User: My target is the bacterial 33 kDa chaperonin, and I have an 89-residue minibinder for it.

Target: MAAVTTNLVAEAAARHKTTHTVTAALGRTLTGTLLLAAGVKELDRLTVQIDCNGPIGGITAEANGRGQVRGYVRNPRADAPLNAQGKFDVRAIVGEGTLYVTYESGFEIGLYREPYRGSVPLISGEIAEDFAYYLSKSEQIPSAVMLGVLVRARANGDHFIEAAGGIMIQIMPGADEQTVRALEESVKRTPQTTTLIRRGARPADLLQAALGDLRFELLEEREVEFACTCSHERALALISAMSLAEIRSMLEEDRGAVMTCHFCNTTYRVQERELAEILQRAEKEG

Starting binder: QRLRLKLPPAFTLTWRNREKGKITLILTSRFEEDERGVRRRYTFEYEEEDERGRVIERRRDSFFMSPYELDFEPGFTEEEKERIRRRNR

Predicted starting complex, target first:
Amino acid sequence: MAAVTTNLVAEAAARHKTTHTVTAALGRTLTGTLLLAAGVKELDRLTVQIDCNGPIGGITAEANGRGQVRGYVRNPRADAPLNAQGKFDVRAIVGEGTLYVTYESGFEIGLYREPYRGSVPLISGEIAEDFAYYLSKSEQIPSAVMLGVLVRARANGDHFIEAAGGIMIQIMPGADEQTVRALEESVKRTPQTTTLIRRGARPADLLQAALGDLRFELLEEREVEFACTCSHERALALISAMSLAEIRSMLEEDRGAVMTCHFCNTTYRVQERELAEILQRAEKEG
Amino acid sequence: QRLRLKLPPAFTLTWRNREKGKITLILTSRFEEDERGVRRRYTFEYEEEDERGRVIERRRDSFFMSPYELDFEPGFTEEEKERIRRRNR
């Protein structure tokens, strides 16, 4: 599995106004979550949570089987000095913690399917290695995971995402030892994912680079995007569940309320007329 | 038919009240595993700020969500629980 995520990482960074270092951490997490979700059903969801003690405070990402992902961090302005290589130090802002993965299956007719969850300790805090460790230990699928986000500064101090993406290769049971060794050698020789993407690599080109001489068949290709399922209607539904006293209080000073979704940072303003309609409906229902 | 409650999984709601100043309600959620299985836990945080931006009251409560019922943890009054159940029927 491979993905080019430059545009969706740029969207996430713009929405959350993340620092360069947080952009790298969130971008790697979004990309890894999207790759991991490639096998889930269209209406099913996969949630990745990184509980950690570093300045970032935590990372949450959610993807479906349609190439859509959303996510946020607790502290989008977290930062750290550059590492010894002069690069953004993701490990420093993540620190130590636990990576959780939760699969939500869709409901079939009349039946509830319980979510299931796996977890591993963070082994590096660089995120790609932690995803690979999760796959190896919790799902017992030896994997190679490459994630990259290349953030550049403009002369005016703004930043942009020059390249972002990833490659995830899972070793299926029964793979012969010669094939596994050939794959391991090919992965070691693969250029950085962001280098390939800067040069115009598409997802199939990323797979070719990682697999080397190993043959593969492209089974499916999807568009990917940063997408959230929040809406103005969901904001109204939440307010409708509040007490009548609270709804009335929203009408007194500002004559409205403001809802902000954490996943996408979209702001919904609930207007006086909408609040009045909610109150009228609630009083009629009694 | 089953009750279908579609709460947003993470948001902040703010408004002003004449008597209490700025009110912020924060809803977050996370998956947890216990003897009843893997479930999504919702946490409500209520903050009230004065005109200087200092937090003068903070409350926190939580509950679990299932497709068939609302599970409440201690801290909600019975009136609050019944109101929530009625609104989400």

Where does the binder sit?

Expert: Its first strand pairs with the target's strand around Val258 and Thr260, beside a hydrophobic patch that includes Leu238, Met242 and Met259. Other binder strands reach the target's Glu104 and Pro115. All structures and binding outcomes here are computed, not measured.

User: Does W15L push affinity up or down?

Expert: Down, by prediction. The binder's first-strand Trp15 lies against the target's Met242, Met250 and Ala257 and hydrogen-bonds to Ser249. Leucine is smaller and cannot make that bond, which may explain why no reliable pose emerges. The starting design remains the reference, the best so far.

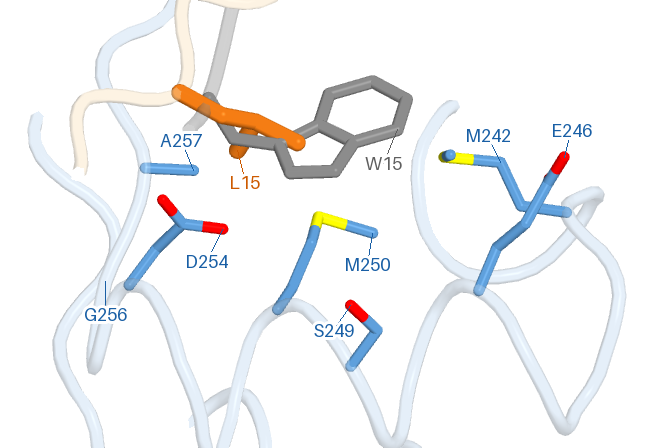
W15L is shown with the old side chain gray, the new one orange, and target residues, including Met242, Ser249 and Met250, blue. The close-ups each come from a single predicted structure, whose polar contacts are dashed; a bond that most other predictions lack is treated as absent in the text.

User: Would T12K make a stronger or weaker candidate?

Expert: Weaker, the prediction says. The binder's Thr12 pairs backbones with the target's Thr260 and hydrogen-bonds to His262. The mutant cannot be placed with confidence; perhaps long, flexible lysine supports the pairing less well than strand-favoring threonine.

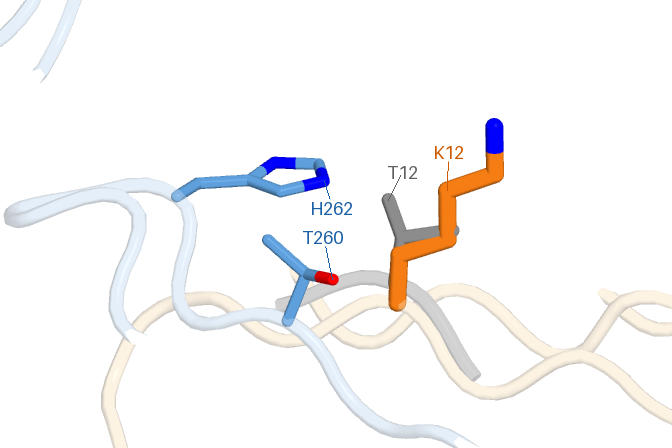
T12K appears beside the target's Thr260 and His262.

User: Is binding preserved in L5P/F11A?

Expert: Preserved and greatly improved, as modelled. In the binder's opening loop, Leu5 has no steady contact, whereas Pro5 meets the target's Ala237. On the first strand, Phe11 touches the target's Leu238 and Met259; Ala11 keeps only Met259. The binder's Leu7, Pro8 and Leu13 now reach Leu238, although its Val38 loses a backbone bond to the target's Glu114. A smaller side chain may let its neighbors settle closer, but neither replacement is tested alone. This mutant becomes the reference.

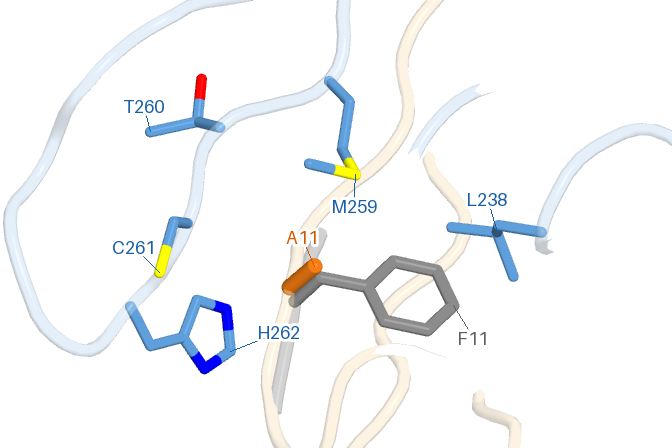
F11A is shown with the target's Leu238, Met259 and His262.

User: Would A10V/A11I disrupt binding?

Expert: Yes, predicted binding falls sharply. The binder's Ala10 nestles against the target's Tyr72, His262 and Phe263, and Ala11 against Met259. The mutant has no dependable pose. Branched side chains plausibly crowd this stretch, though their separate effects are unknown.

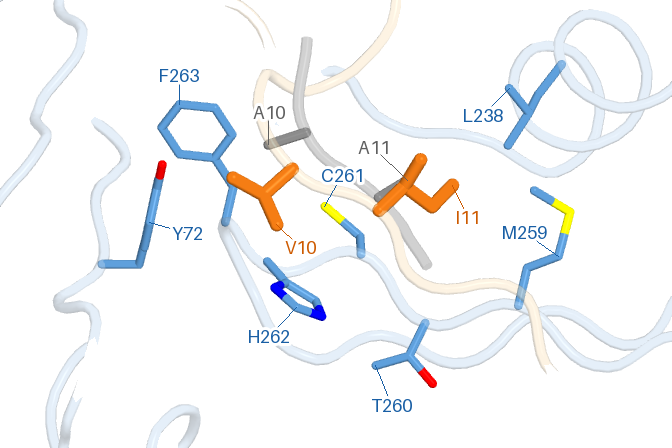
A10V/A11I appears among the target's Tyr72, Met259, His262 and Phe263.

User: True or false: K20G would outperform the reference.

Expert: True, it is predicted to bind better. The binder's second-strand Lys20 only grazes the target's Glu253, and glycine makes no lasting contact. However, the binder's Trp15 now touches the target's Asp254, while Arg16 and Arg18 gain backbone hydrogen bonds to Asp254 and Glu253, respectively. Glycine may ease the nearby turn into place. K20G is carried forward.

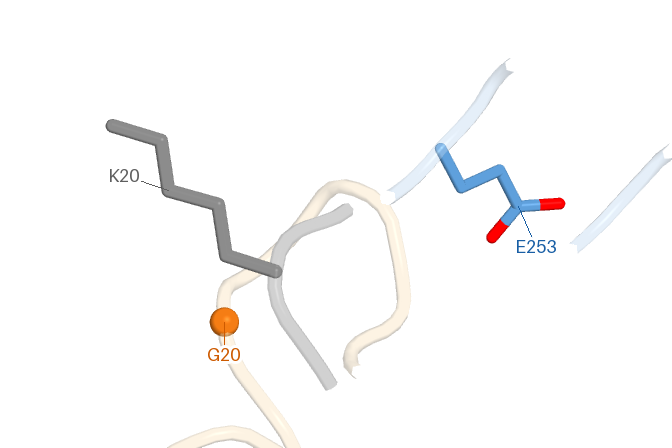
K20G is shown near the target's Glu253.

User: In your opinion, does I26A raise or lower affinity?

Expert: It lowers computed affinity greatly. The binder's second-strand Ile26 merely brushes the target's His262, yet with alanine that contact goes and the binder docks differently. So slight a contact hardly explains the loss; isoleucine may support the binder's own sheet.

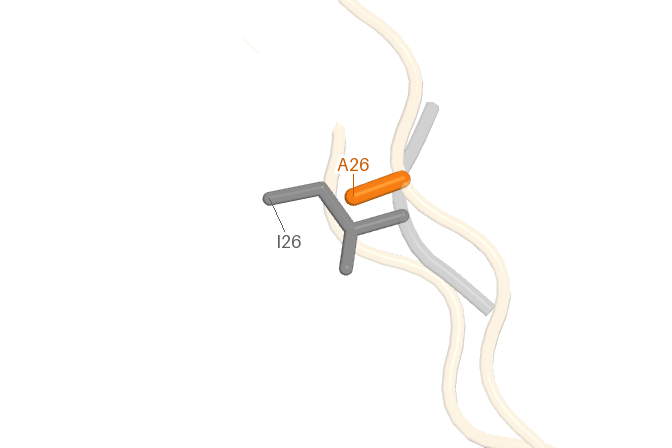
I26A is shown with the old binder laid onto the new pose and no target residue close enough to draw.

User: Is W15Y a stronger or weaker candidate?

Expert: Much weaker, by prediction. Tyrosine still hydrogen-bonds to the target's Ser249 and adds a bond to Glu246, but loses tryptophan's contact with Asp254. The pose shifts, taking the binder's Leu7 and Pro8 off the target's Leu238. The larger ring seems to matter more than an extra hydrogen bond.

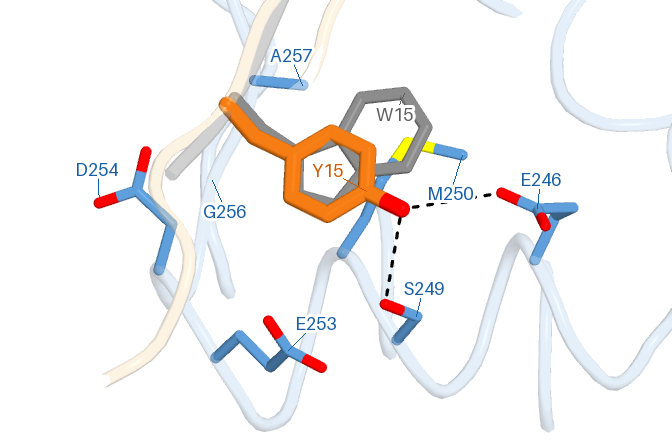
W15Y appears with the target's Glu246, Ser249, Met250 and Ala257.

User: Does Y68N/R87L preserve binding?

Expert: No, modelled binding is greatly reduced. The binder adopts another pose, with loop residue 68 moving from the edge of the target's Tyr112 to skim Asp254, Gly256 and Val258. In the binder's helix, Arg87 rests on the target's Ser240, whereas Leu87 has no stable partner. Either replacement could be responsible.

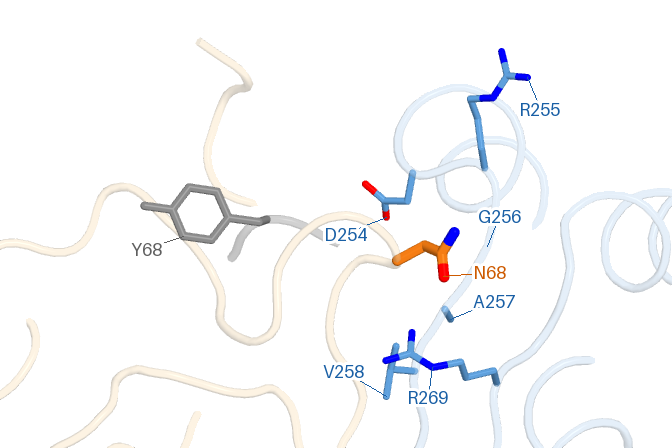
Y68N is shown near the target's Asp254, Gly256 and Val258, with the old binder laid onto the new pose.

User: Would A10T/W15Y disrupt binding?

Expert: Yes, it is expected to weaken. The binder sits differently, and neither new side chain holds on to the target: position 10 leaves the target's His262, and position 15 leaves Ser249. This fits the result for W15Y alone, but threonine's share is unclear.

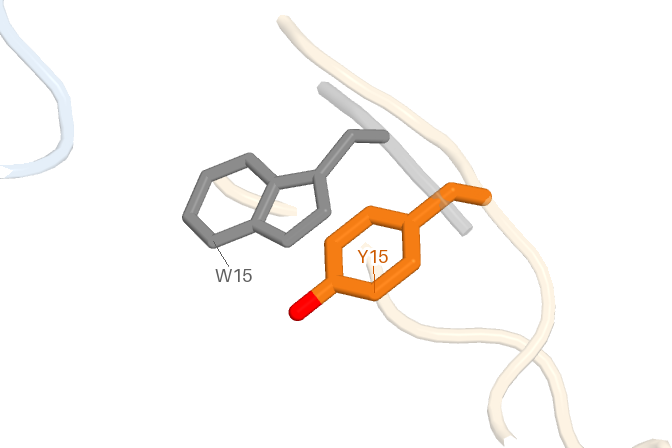
W15Y is shown with the old binder overlaid on the new pose and no target residue within drawing range.

User: True or false: Y68L would beat the reference.

Expert: False, the predictions roughly tie. The binder's Tyr68 has only a glancing contact with the target's Tyr112, which leucine gives up. The binder's Leu7 also loses a backbone bond to the target's Arg234. The aromatic ring appears dispensable, but the reference stays.

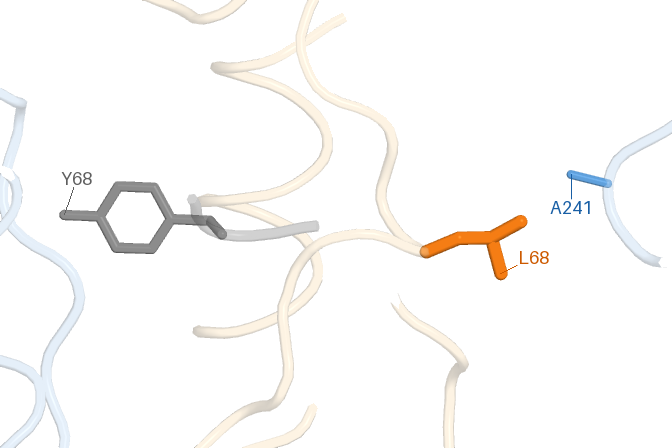
Y68L appears near the target's Ala241, with the old binder overlaid on the new pose.

User: Which way does A11L push affinity?

Expert: Far down, as computed. Alanine touches only the target's Met259, while leucine adds Ala235, Leu238, Thr260 and Cys261. Some contacts form elsewhere, but the binder's Pro8 leaves Leu238, and its Trp15 and Arg16 lose interactions with the target's Asp254. Bulk here probably unsettles the strand, consistent with the phenylalanine and isoleucine designs.

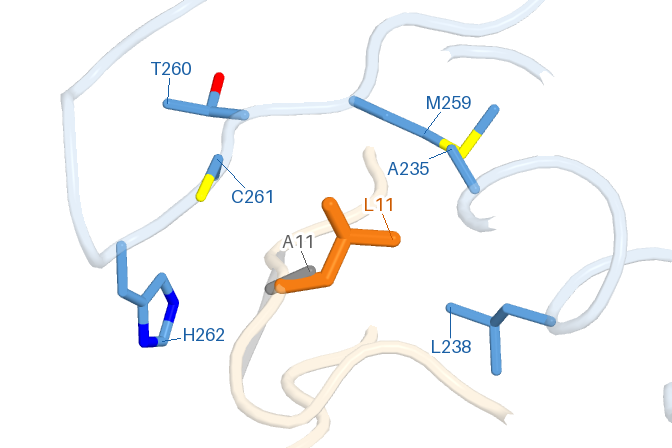
A11L is shown among the target's Ala235, Leu238, Met259 and Cys261.

User: Would R87A be stronger or weaker?

Expert: Stronger, the prediction suggests. The binder's Arg87 touches the target's Ser240 but lies near Arg281, another positive charge. Alanine keeps Ser240 and adds Ala241. Relief of repulsion may outweigh the losses, including a salt bridge between the binder's Arg59 and the target's Glu246. Leucine also removes the charge, but its pairing with Y68N obscures the comparison. R87A joins the reference.

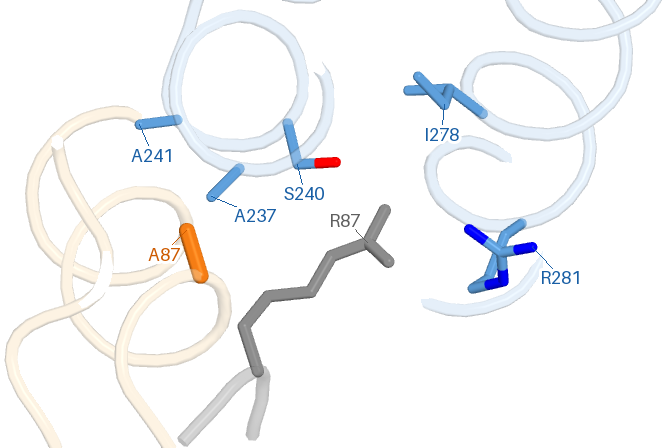
R87A appears with the target's Ser240, Ala241 and Arg281.

User: Is binding preserved with A10G/Y68N?

Expert: No, it is predicted to drop steeply. The binder docks another way: Gly10 lacks alanine's contacts with the target's Tyr72, His262 and Phe263, and residue 68 trades the target's Tyr112 for faint contacts from Asp254 to Val258. Both mutants containing Y68N fare poorly, but neither isolates it.

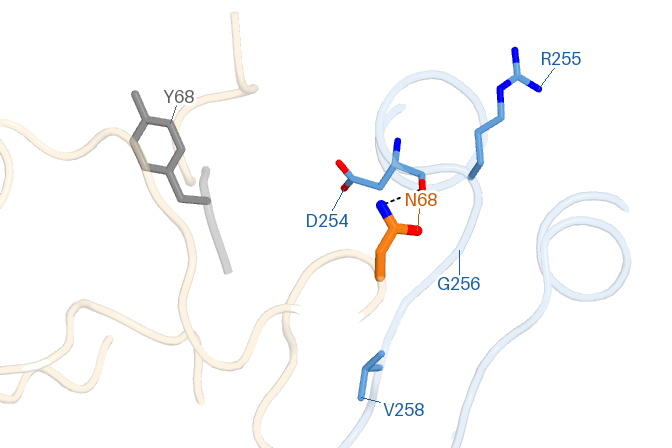
Y68N is shown beside the target's Asp254, Arg255 and Val258, with the old binder superimposed on the new pose.

User: Would V38R disrupt binding?

Expert: Yes, severely, in the model. The binder's third-strand Val38 lies against the target's Pro115 and Arg117 and makes a backbone hydrogen bond to Glu114. Arginine instead lies along Tyr112, Arg113 and Glu114, and the pose shifts. A long, positive side chain probably fits poorly near these target arginines.

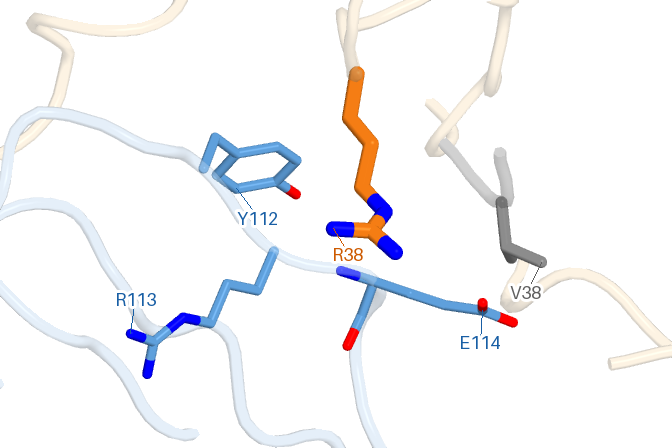
V38R appears with the target's Tyr112, Arg113 and Glu114.

User: Which design comes out best?

Expert: The one carrying L5P/F11A/K20G/R87A, which has a confidently modelled interface and is predicted to bind far better than the start.

Final binder: QRLRPKLPPAATLTWRNREGGKITLILTSRFEEDERGVRRRYTFEYEEEDERGRVIERRRDSFFMSPYELDFEPGFTEEEKERIRRANR

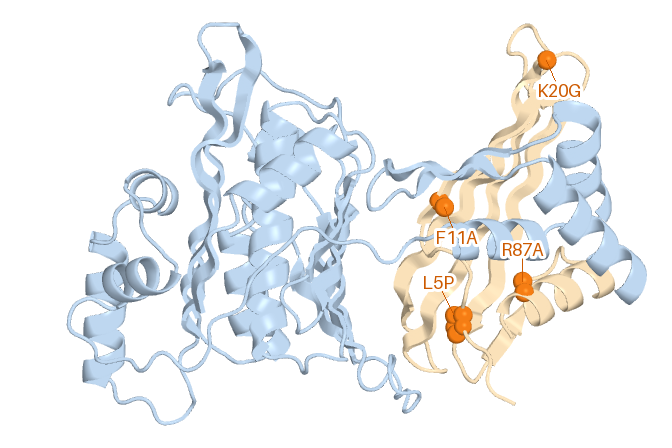
The final complex shows the target in pale blue, the binder in pale orange, and side chains that differ from the start as orange spheres.

User: What does this target want from a binder?

Expert: The predictions favor a strand paired along the target's Val258 to His262. On the binder, that means small alanines at 10 and 11, hydrogen-bonding Thr12, hydrophobic Leu13 and the broad ring of Trp15. Around it, they favor flexible Gly20, branched Ile26 and Val38, and small, neutral Ala87. Pro5 is retained, though its own contribution is unknown, and position 68 tolerates leucine.

They disfavor bulk at 11, lysine at 12, smaller side chains at 15 or 26, and arginine at 38 or 87. Extra contacts at one position seem to count for little if the rest of the strand loses its fit.